User: My target is a DUF6314 domain-containing protein from Paracoccus, possibly just one domain of it, and I have a 94-residue minibinder.

Target: MELHDLLTGEWRFGRHASSGERFDGTARFSPMPGGALHYHEQGRITFQNGGSSTFFRDYIYIIRDNLLTVQFQDGRLFHQVALDRHGDEWTGAGHHLCVADDYATTYLIAPGRLRITHDVAGPKKAYRLETEYRCAG

Starting design: MATDLPISAPVPRIDEDDPLSVEVEADDDEITVRITRPGGTVTFRRPRLAEYTDKTLVAVSARVNDDGDLEVTFTFEDENGYTDLFGLILPNER

A model of the two together, with the target as the first chain:
Amino acid sequence: MELHDLLTGEWRFGRHASSGERFDGTARFSPMPGGALHYHEQGRITFQNGGSSTFFRDYIYIIRDNLLTVQFQDGRLFHQVALDRHGDEWTGAGHHLCVADDYATTYLIAPGRLRITHDVAGPKKAYRLETEYRCAG
Amino acid sequence: MATDLPISAPVPRIDEDDPLSVEVEADDDEITVRITRPGGTVTFRRPRLAEYTDKTLVAVSARVNDDGDLEVTFTFEDENGYTDLFGLILPNER
Repeated sequence: MELHDLLTGEWRFGRHASSGERFDGTARFSPMPGGALHYHEQGRITFQNGGSSTFFRDYIYIIRDNLLTVQFQDGRLFHQVALDRHGDEWTGAGHHLCVADDYATTYLIAPGRLRITHDVAGPKKAYRLETEYRCAG
Repeated sequence: MATDLPISAPVPRIDEDDPLSVEVEADDDEITVRITRPGGTVTFRRPRLAEYTDKTLVAVSARVNDDGDLEVTFTFEDENGYTDLFGLILPNER
């Protein structure tokens, strides 16, 4: 199954931040003109102090062969990862520098399963976001 | 302690076509949002998420979404001009 088909559709996810926030919700990759996918997630943040809020985020995913490019809504690059296929699974990691911070993003994409990890390391901040997705049905 | 007033109650009624003005203040720990509509000003506070603590909040907007709830969108910008949008949905008094 190709990357576009693996991602397209509805997902449920849980996310943990190293700073203590927890996220749970739904995400959807929807086809756009030119083969891109609109990514929309929404759900609940549970803060370390126990309070909660409903949140949402949107990105644009562009897939060319084995290259995954993710953009913010204004079209600027968020990250880009080259993926390797191993049977039914696609995996890969990419790095970019933002000023003095190193942003590392890791993907695992398989039928019914998606994992995205962001690791940020720099002089003034360090955090990790781990998101696990399962196909919603 | 949660700084989110909607945990205990929805925001006071905002109609879909109400003119809204939005003001924002941010310190190291919290973002405070003030939304003014015909019936007065609604204020709420949220903790800063780790992924945004070193970014500049450059814009905030609000609207009533298709479900009738208040949708608040934050625009953050880093030193390289990369922008990210983050939204909150607050229950709106029916």

How does the binder sit?

Advisor: The structures and binding effects here all come from computational prediction, with nothing measured in a laboratory. The binder's seventh strand pairs with a target strand, G87 and I89 making backbone hydrogen bonds to target F56 and T54. Binder P47, L49, F86 and L88 lie over a largely hydrophobic patch that includes target F23, I45, F47 and F55. Binder E51 and D54 form salt bridges with target R57 and K125.

User: With I7→S + Y82→M, would you call the binder stronger or weaker?

Advisor: Neither; predicted binding is comparable. Loop residue I7 rests against target G51, while serine only brushes target S52. On the seventh strand, methionine keeps Y82's contact with target F72 and also reaches R76 and L77. A small loss and gain may cancel. The starting design remains the current lead.

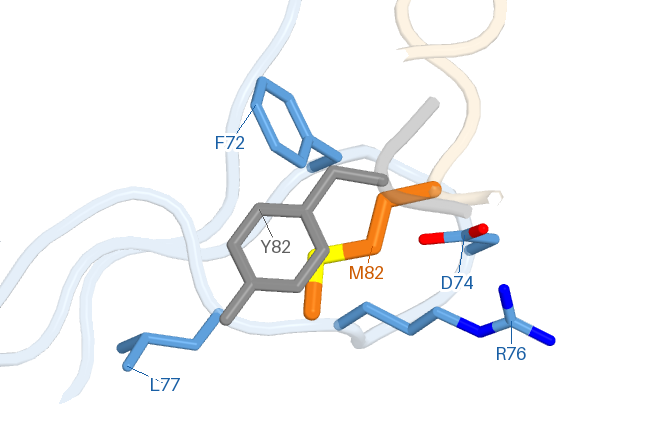
Y82→M beside target F72, D74, R76 and L77, with the old side chain gray, the new one orange and target residues blue. In every panel, a dashed line is a polar contact in that particular model; some don't hold up in repeat predictions, and the text doesn't count them.

User: Tag the E71→K + L88→V variant: better, worse or tie.

Advisor: Worse, by prediction, so neither change stays. On the sixth strand, lysine meets target F56 as E71 does. Valine is shorter than L88 and only skims target F55, which leucine sits firmly against. Binder I89 also loses its backbone pairing with target T54, though a hydrogen bond between them remains. Looser packing may disturb the paired strands, but the charge reversal could contribute.

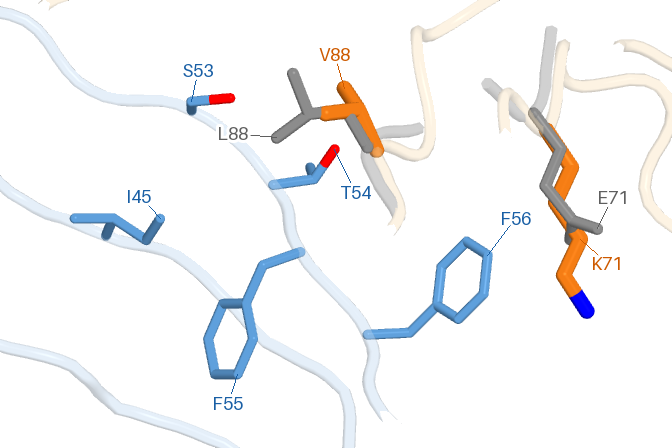
L88→V and E71→K with target I45, S53, T54, F55 and F56.

User: What is your verdict on P47→T + L49→D: a help, a hindrance or neither?

Advisor: A large predicted hindrance, and both are dropped. In the current lead, P47 on the fourth strand touches target F47, and loop residue L49 lies against target E21, F23, I45 and F47. The variant has no reliable bound arrangement. Aspartate may be unwelcome between hydrophobic groups and acidic E21, and losing proline's rigid ring could add to the cost.

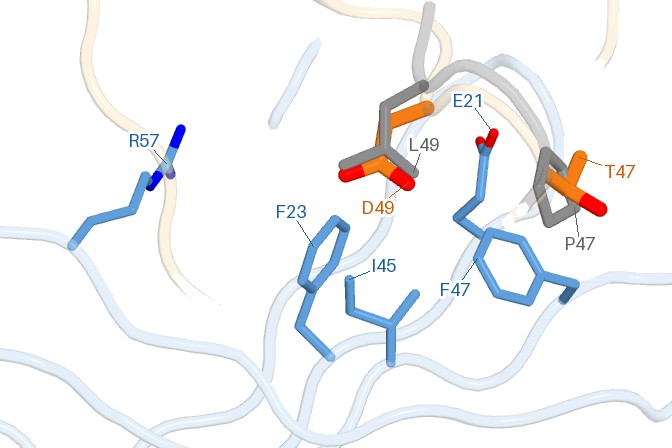
L49→D and P47→T with target E21, F23, I45, F47 and R57.

User: My colleague thinks R46→Q + D54→E binds more poorly than the current lead. Is that true?

Advisor: Yes, the prediction agrees, and the current lead stands. On the fourth strand, glutamine trades R46's hydrogen bond to target S53 for contact with target F47. In the loop, glutamate avoids D54's closeness to the like-charged target D101 and still touches target K125, but loses that salt bridge. Either change could be responsible.

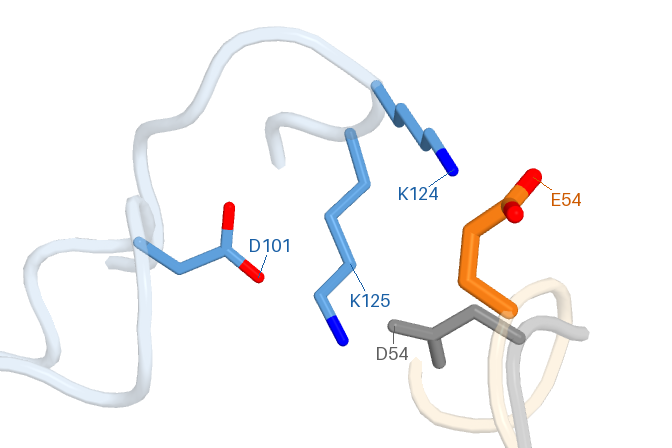
D54→E near target D101, K124 and K125.

User: Does R46→V weaken the interaction?

Advisor: No, it is predicted to tighten, making this the current lead. Valine gives up the hydrogen bond to target S53 and settles against target F47, while binder I7 gains contact with both. A compact hydrophobic residue suits strands and aromatic neighbors, and may leave room for I7. The arginine's hydrogen bond appears dispensable.

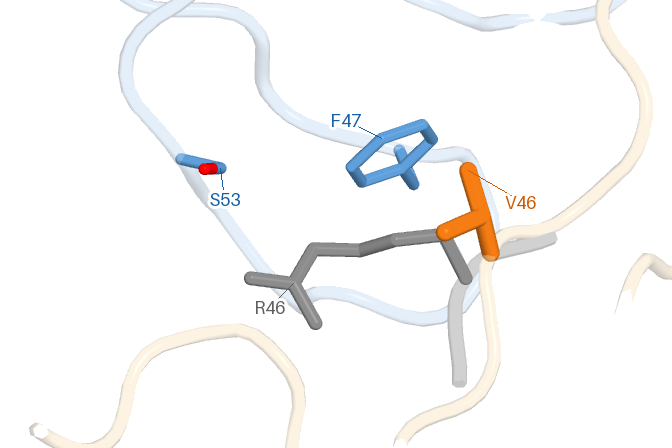
R46→V beside target F47 and S53.

User: Judge the E51→R + K55→D variant: does binding drop?

Advisor: No, it holds steady in the prediction, and the current lead is unchanged. Arginine replaces E51's salt bridge to target R57 with a like-charge encounter, but keeps contact with target Y127 and L129 and adds a backbone hydrogen bond to K125. Binder K55 only grazes target F72, whereas aspartate forms a salt bridge with target K125. The new pairing may offset the lost one.

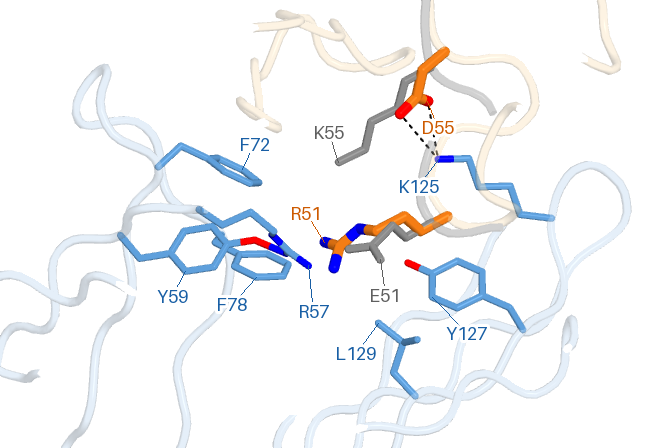
E51→R and K55→D with target R57, Y59, F72, F78, K125, Y127 and L129.

User: Would D84→M + F86→L give a stronger or weaker binder?

Advisor: Much weaker, as modelled, so both are discarded. These positions lie on the seventh strand. Methionine touches target F72 just as D84 does. F86 spans target F55 and R57, but leucine retains only R57. Losing the contact between aromatic rings is a plausible cause, although neither change is tried alone.

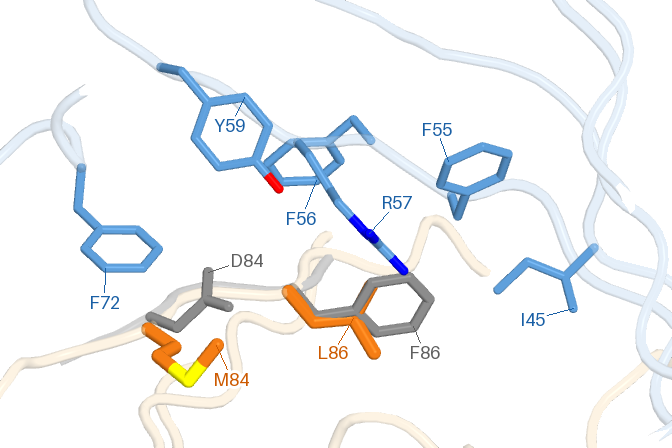
F86→L and D84→M with target I45, F55, F56, R57, Y59 and F72.

User: Better, worse or tie for L5→I + L85→I?

Advisor: Better, by prediction, and both join the current lead. Position 5, on the first strand, has no lasting target contact with either residue. On the seventh strand, L85 brushes target R57, and isoleucine brushes R57 and Q73. These contacts do not explain the gain; isoleucine's preference for strands might help steady the binder.

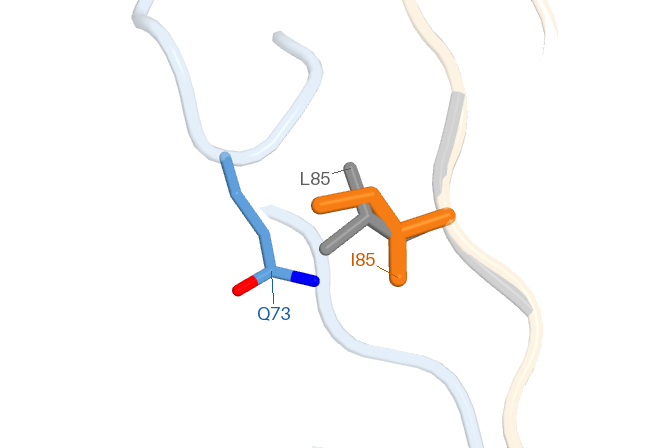
L85→I near target Q73.

User: Is E79→I + G87→A a help, a hindrance or neither?

Advisor: A predicted hindrance, so neither is kept. Loop residue E79 lies against target C98 and V99, while isoleucine reaches only V99. Alanine preserves G87's backbone bond to target F56 and adds packing there, and binder A50 gains a backbone hydrogen bond to target E21. Those additions apparently do not compensate for poorer loop contact or possible crowding by the new methyl group.

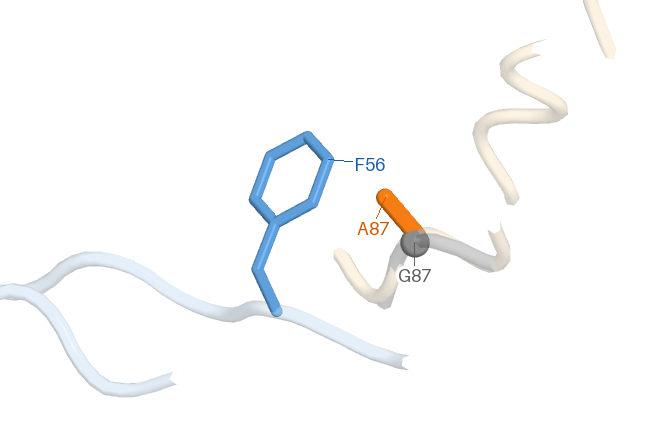
G87→A beside target F56.

User: Is my colleague right that S8→L binds more poorly than the current lead?

Advisor: Yes, far more poorly in the prediction, and it is set aside. Loop residue S8 hydrogen-bonds to the backbone of target S52. Leucine instead presses against target G51, S52 and S53, and binder Y52 loses its hydrogen bond to target R57. A bulky group beside these small target residues may push the binder out of position despite the added contact.

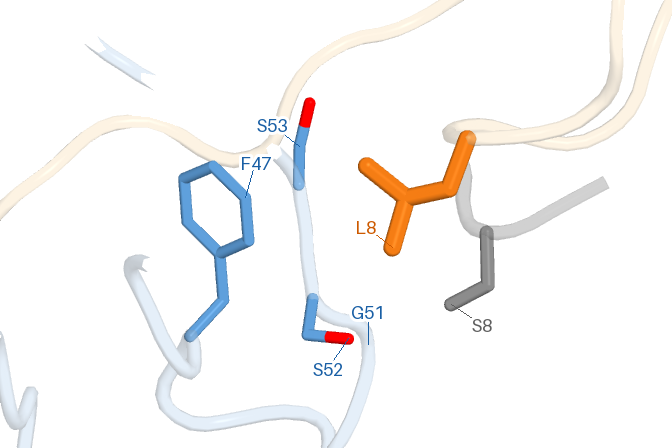
S8→L with target F47, G51, S52 and S53.

User: Does Y52→A + E79→F weaken the interaction?

Advisor: Yes, greatly, according to the prediction, so the current lead stays. Loop residue Y52 hydrogen-bonds to target R57, while alanine makes no consistent target contact. Phenylalanine at 79 keeps target C98 but loses V99. Both changes remove an interaction, so either or both could account for the drop.

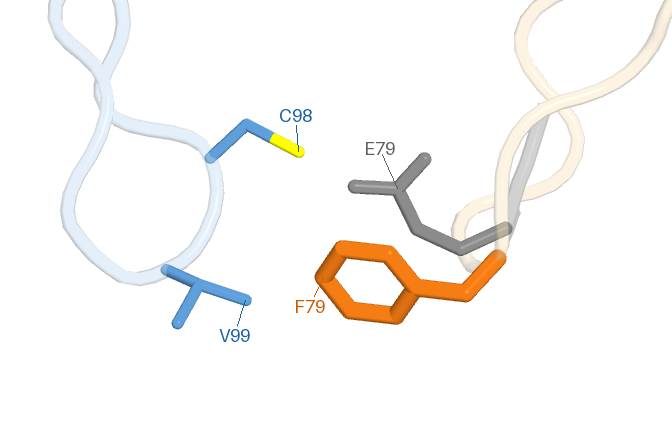
E79→F near target C98 and V99.

User: Judge P47→A: does binding drop?

Advisor: Yes, predicted binding drops, and proline stays. Alanine still touches target F47, so the contacts alone do not explain it. Proline restrains the backbone and offers a ring to the aromatic face, and losing either feature could matter here and in the earlier variant carrying P47→T.

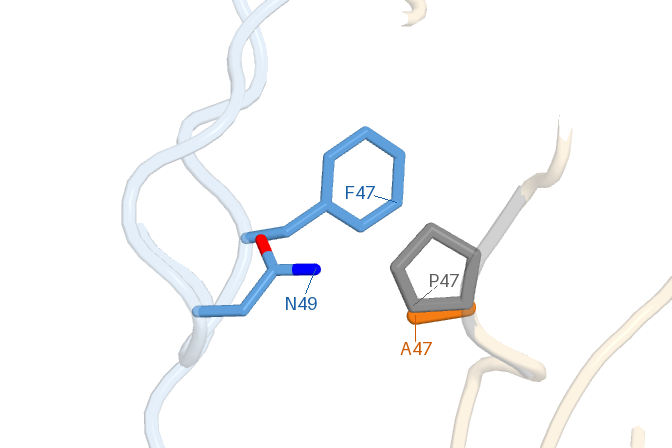
P47→A beside target F47 and N49.

User: Stronger or weaker with E79→L + L88→I?

Advisor: Weaker, as computed, and neither is carried forward. Leucine at 79 loses target C98 and scarcely reaches V99. Isoleucine at 88, like valine, trades firm contact with target F55 for glancing contacts along S53 to F56. Since isoleucine matches leucine in size, shape may matter: branching next to the backbone seems to fit poorly.

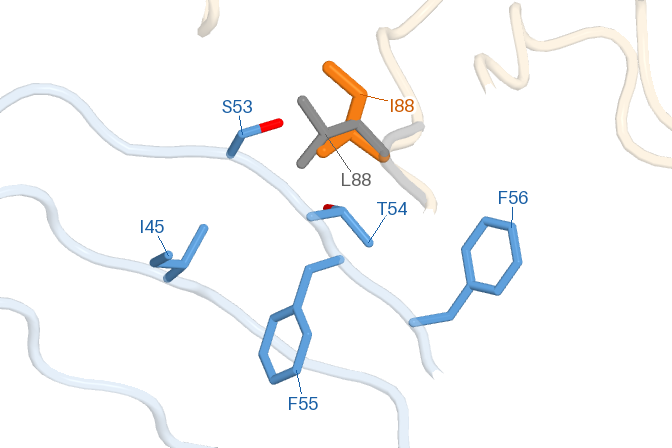
L88→I with target I45, S53, T54, F55 and F56.

User: Tag S8→G + L49→Q as better, worse or tie.

Advisor: Better in the prediction, and this becomes the current lead. Glycine loses the serine's hydrogen bond and only brushes target S52 and S53, suggesting that smallness matters more than that bond. Glutamine keeps L49's contacts with target E21 and I45 but loses F47, while binder A50 gains a backbone hydrogen bond to E21. A neutral amide may suit this acidic neighbor better than aspartate does, though the credit cannot be divided between the changes.

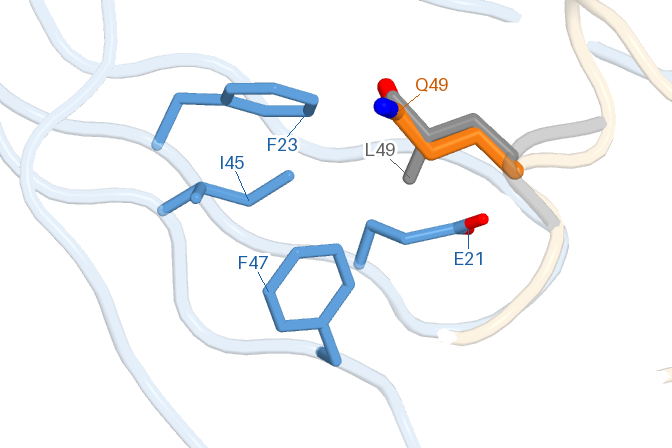
L49→Q with target E21, F23, I45 and F47.

User: Your verdict on L88→A: help, hindrance or neither?

Advisor: A severe predicted hindrance, so leucine stays. L88 rests against target F55, and with alanine no dependable bound structure emerges. A methyl group probably cannot fill that space. This single change supports what the valine and isoleucine variants suggest about the importance of leucine's reach and shape.

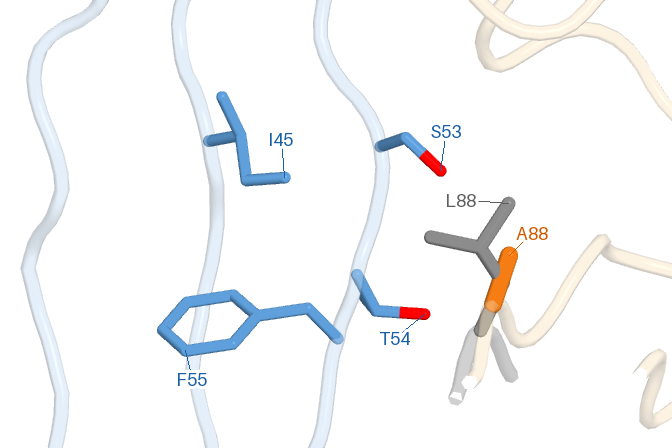
L88→A with target I45, S53, T54 and F55.

User: My colleague expects A50→L + I89→V to bind more poorly than the current lead. Do you agree?

Advisor: Yes, it is predicted to be far poorer, and both are left out. In the current lead, loop residue A50 makes a backbone hydrogen bond to target E21 and nestles against Y127. I89 pairs with target T54 and lies against T54 and F56. The variant cannot be placed with confidence. Leucine may crowd the loop, or valine may thin the strand's packing.

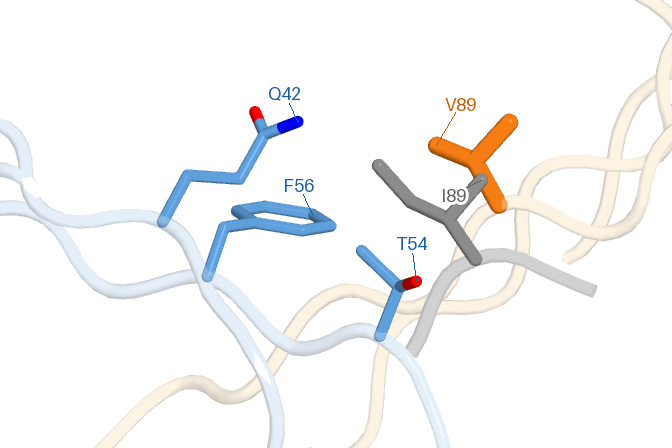
I89→V near target Q42, T54 and F56, with the variant overlaid on the earlier design's pose.

User: Which design comes out best overall?

Advisor: The one carrying L5→I + S8→G + R46→V + L49→Q + L85→I. It is predicted to bind far better than the start, with a confidently modelled interface.

Final design: MATDIPIGAPVPRIDEDDPLSVEVEADDDEITVRITRPGGTVTFRVPRQAEYTDKTLVAVSARVNDDGDLEVTFTFEDENGYTDIFGLILPNER

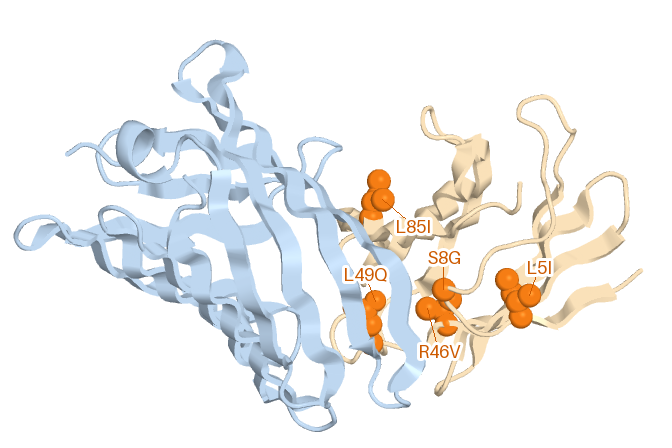
The whole final complex, with the target pale blue, the binder pale orange and side chains that differ from the start as orange spheres.

User: What does this target want from a binder?

Advisor: The predictions favor a strand paired with target T54 and F56 through binder G87 and I89, with leucine at 88 and probably an aromatic ring at 86 against target F55. Around target F47, they favor a compact hydrophobic residue at 46, proline at 47 and nearby I7, with a small residue at 8 beside target S52.

Less certainly, because these changes come in pairs, they favor neutral glutamine at 49 and small A50 beside target E21, Y52 bonded to target R57, D54 paired with target K125, and isoleucine at 5 and 85. Charges at 51 and 55 appear able to trade places.

They disfavor bulk at 8 and removing proline 47 or shrinking leucine 88. Also suspect are valine or isoleucine at 88, aspartate at 49, and hydrophobic replacements for E79, each of which loses contact with target C98 or V99.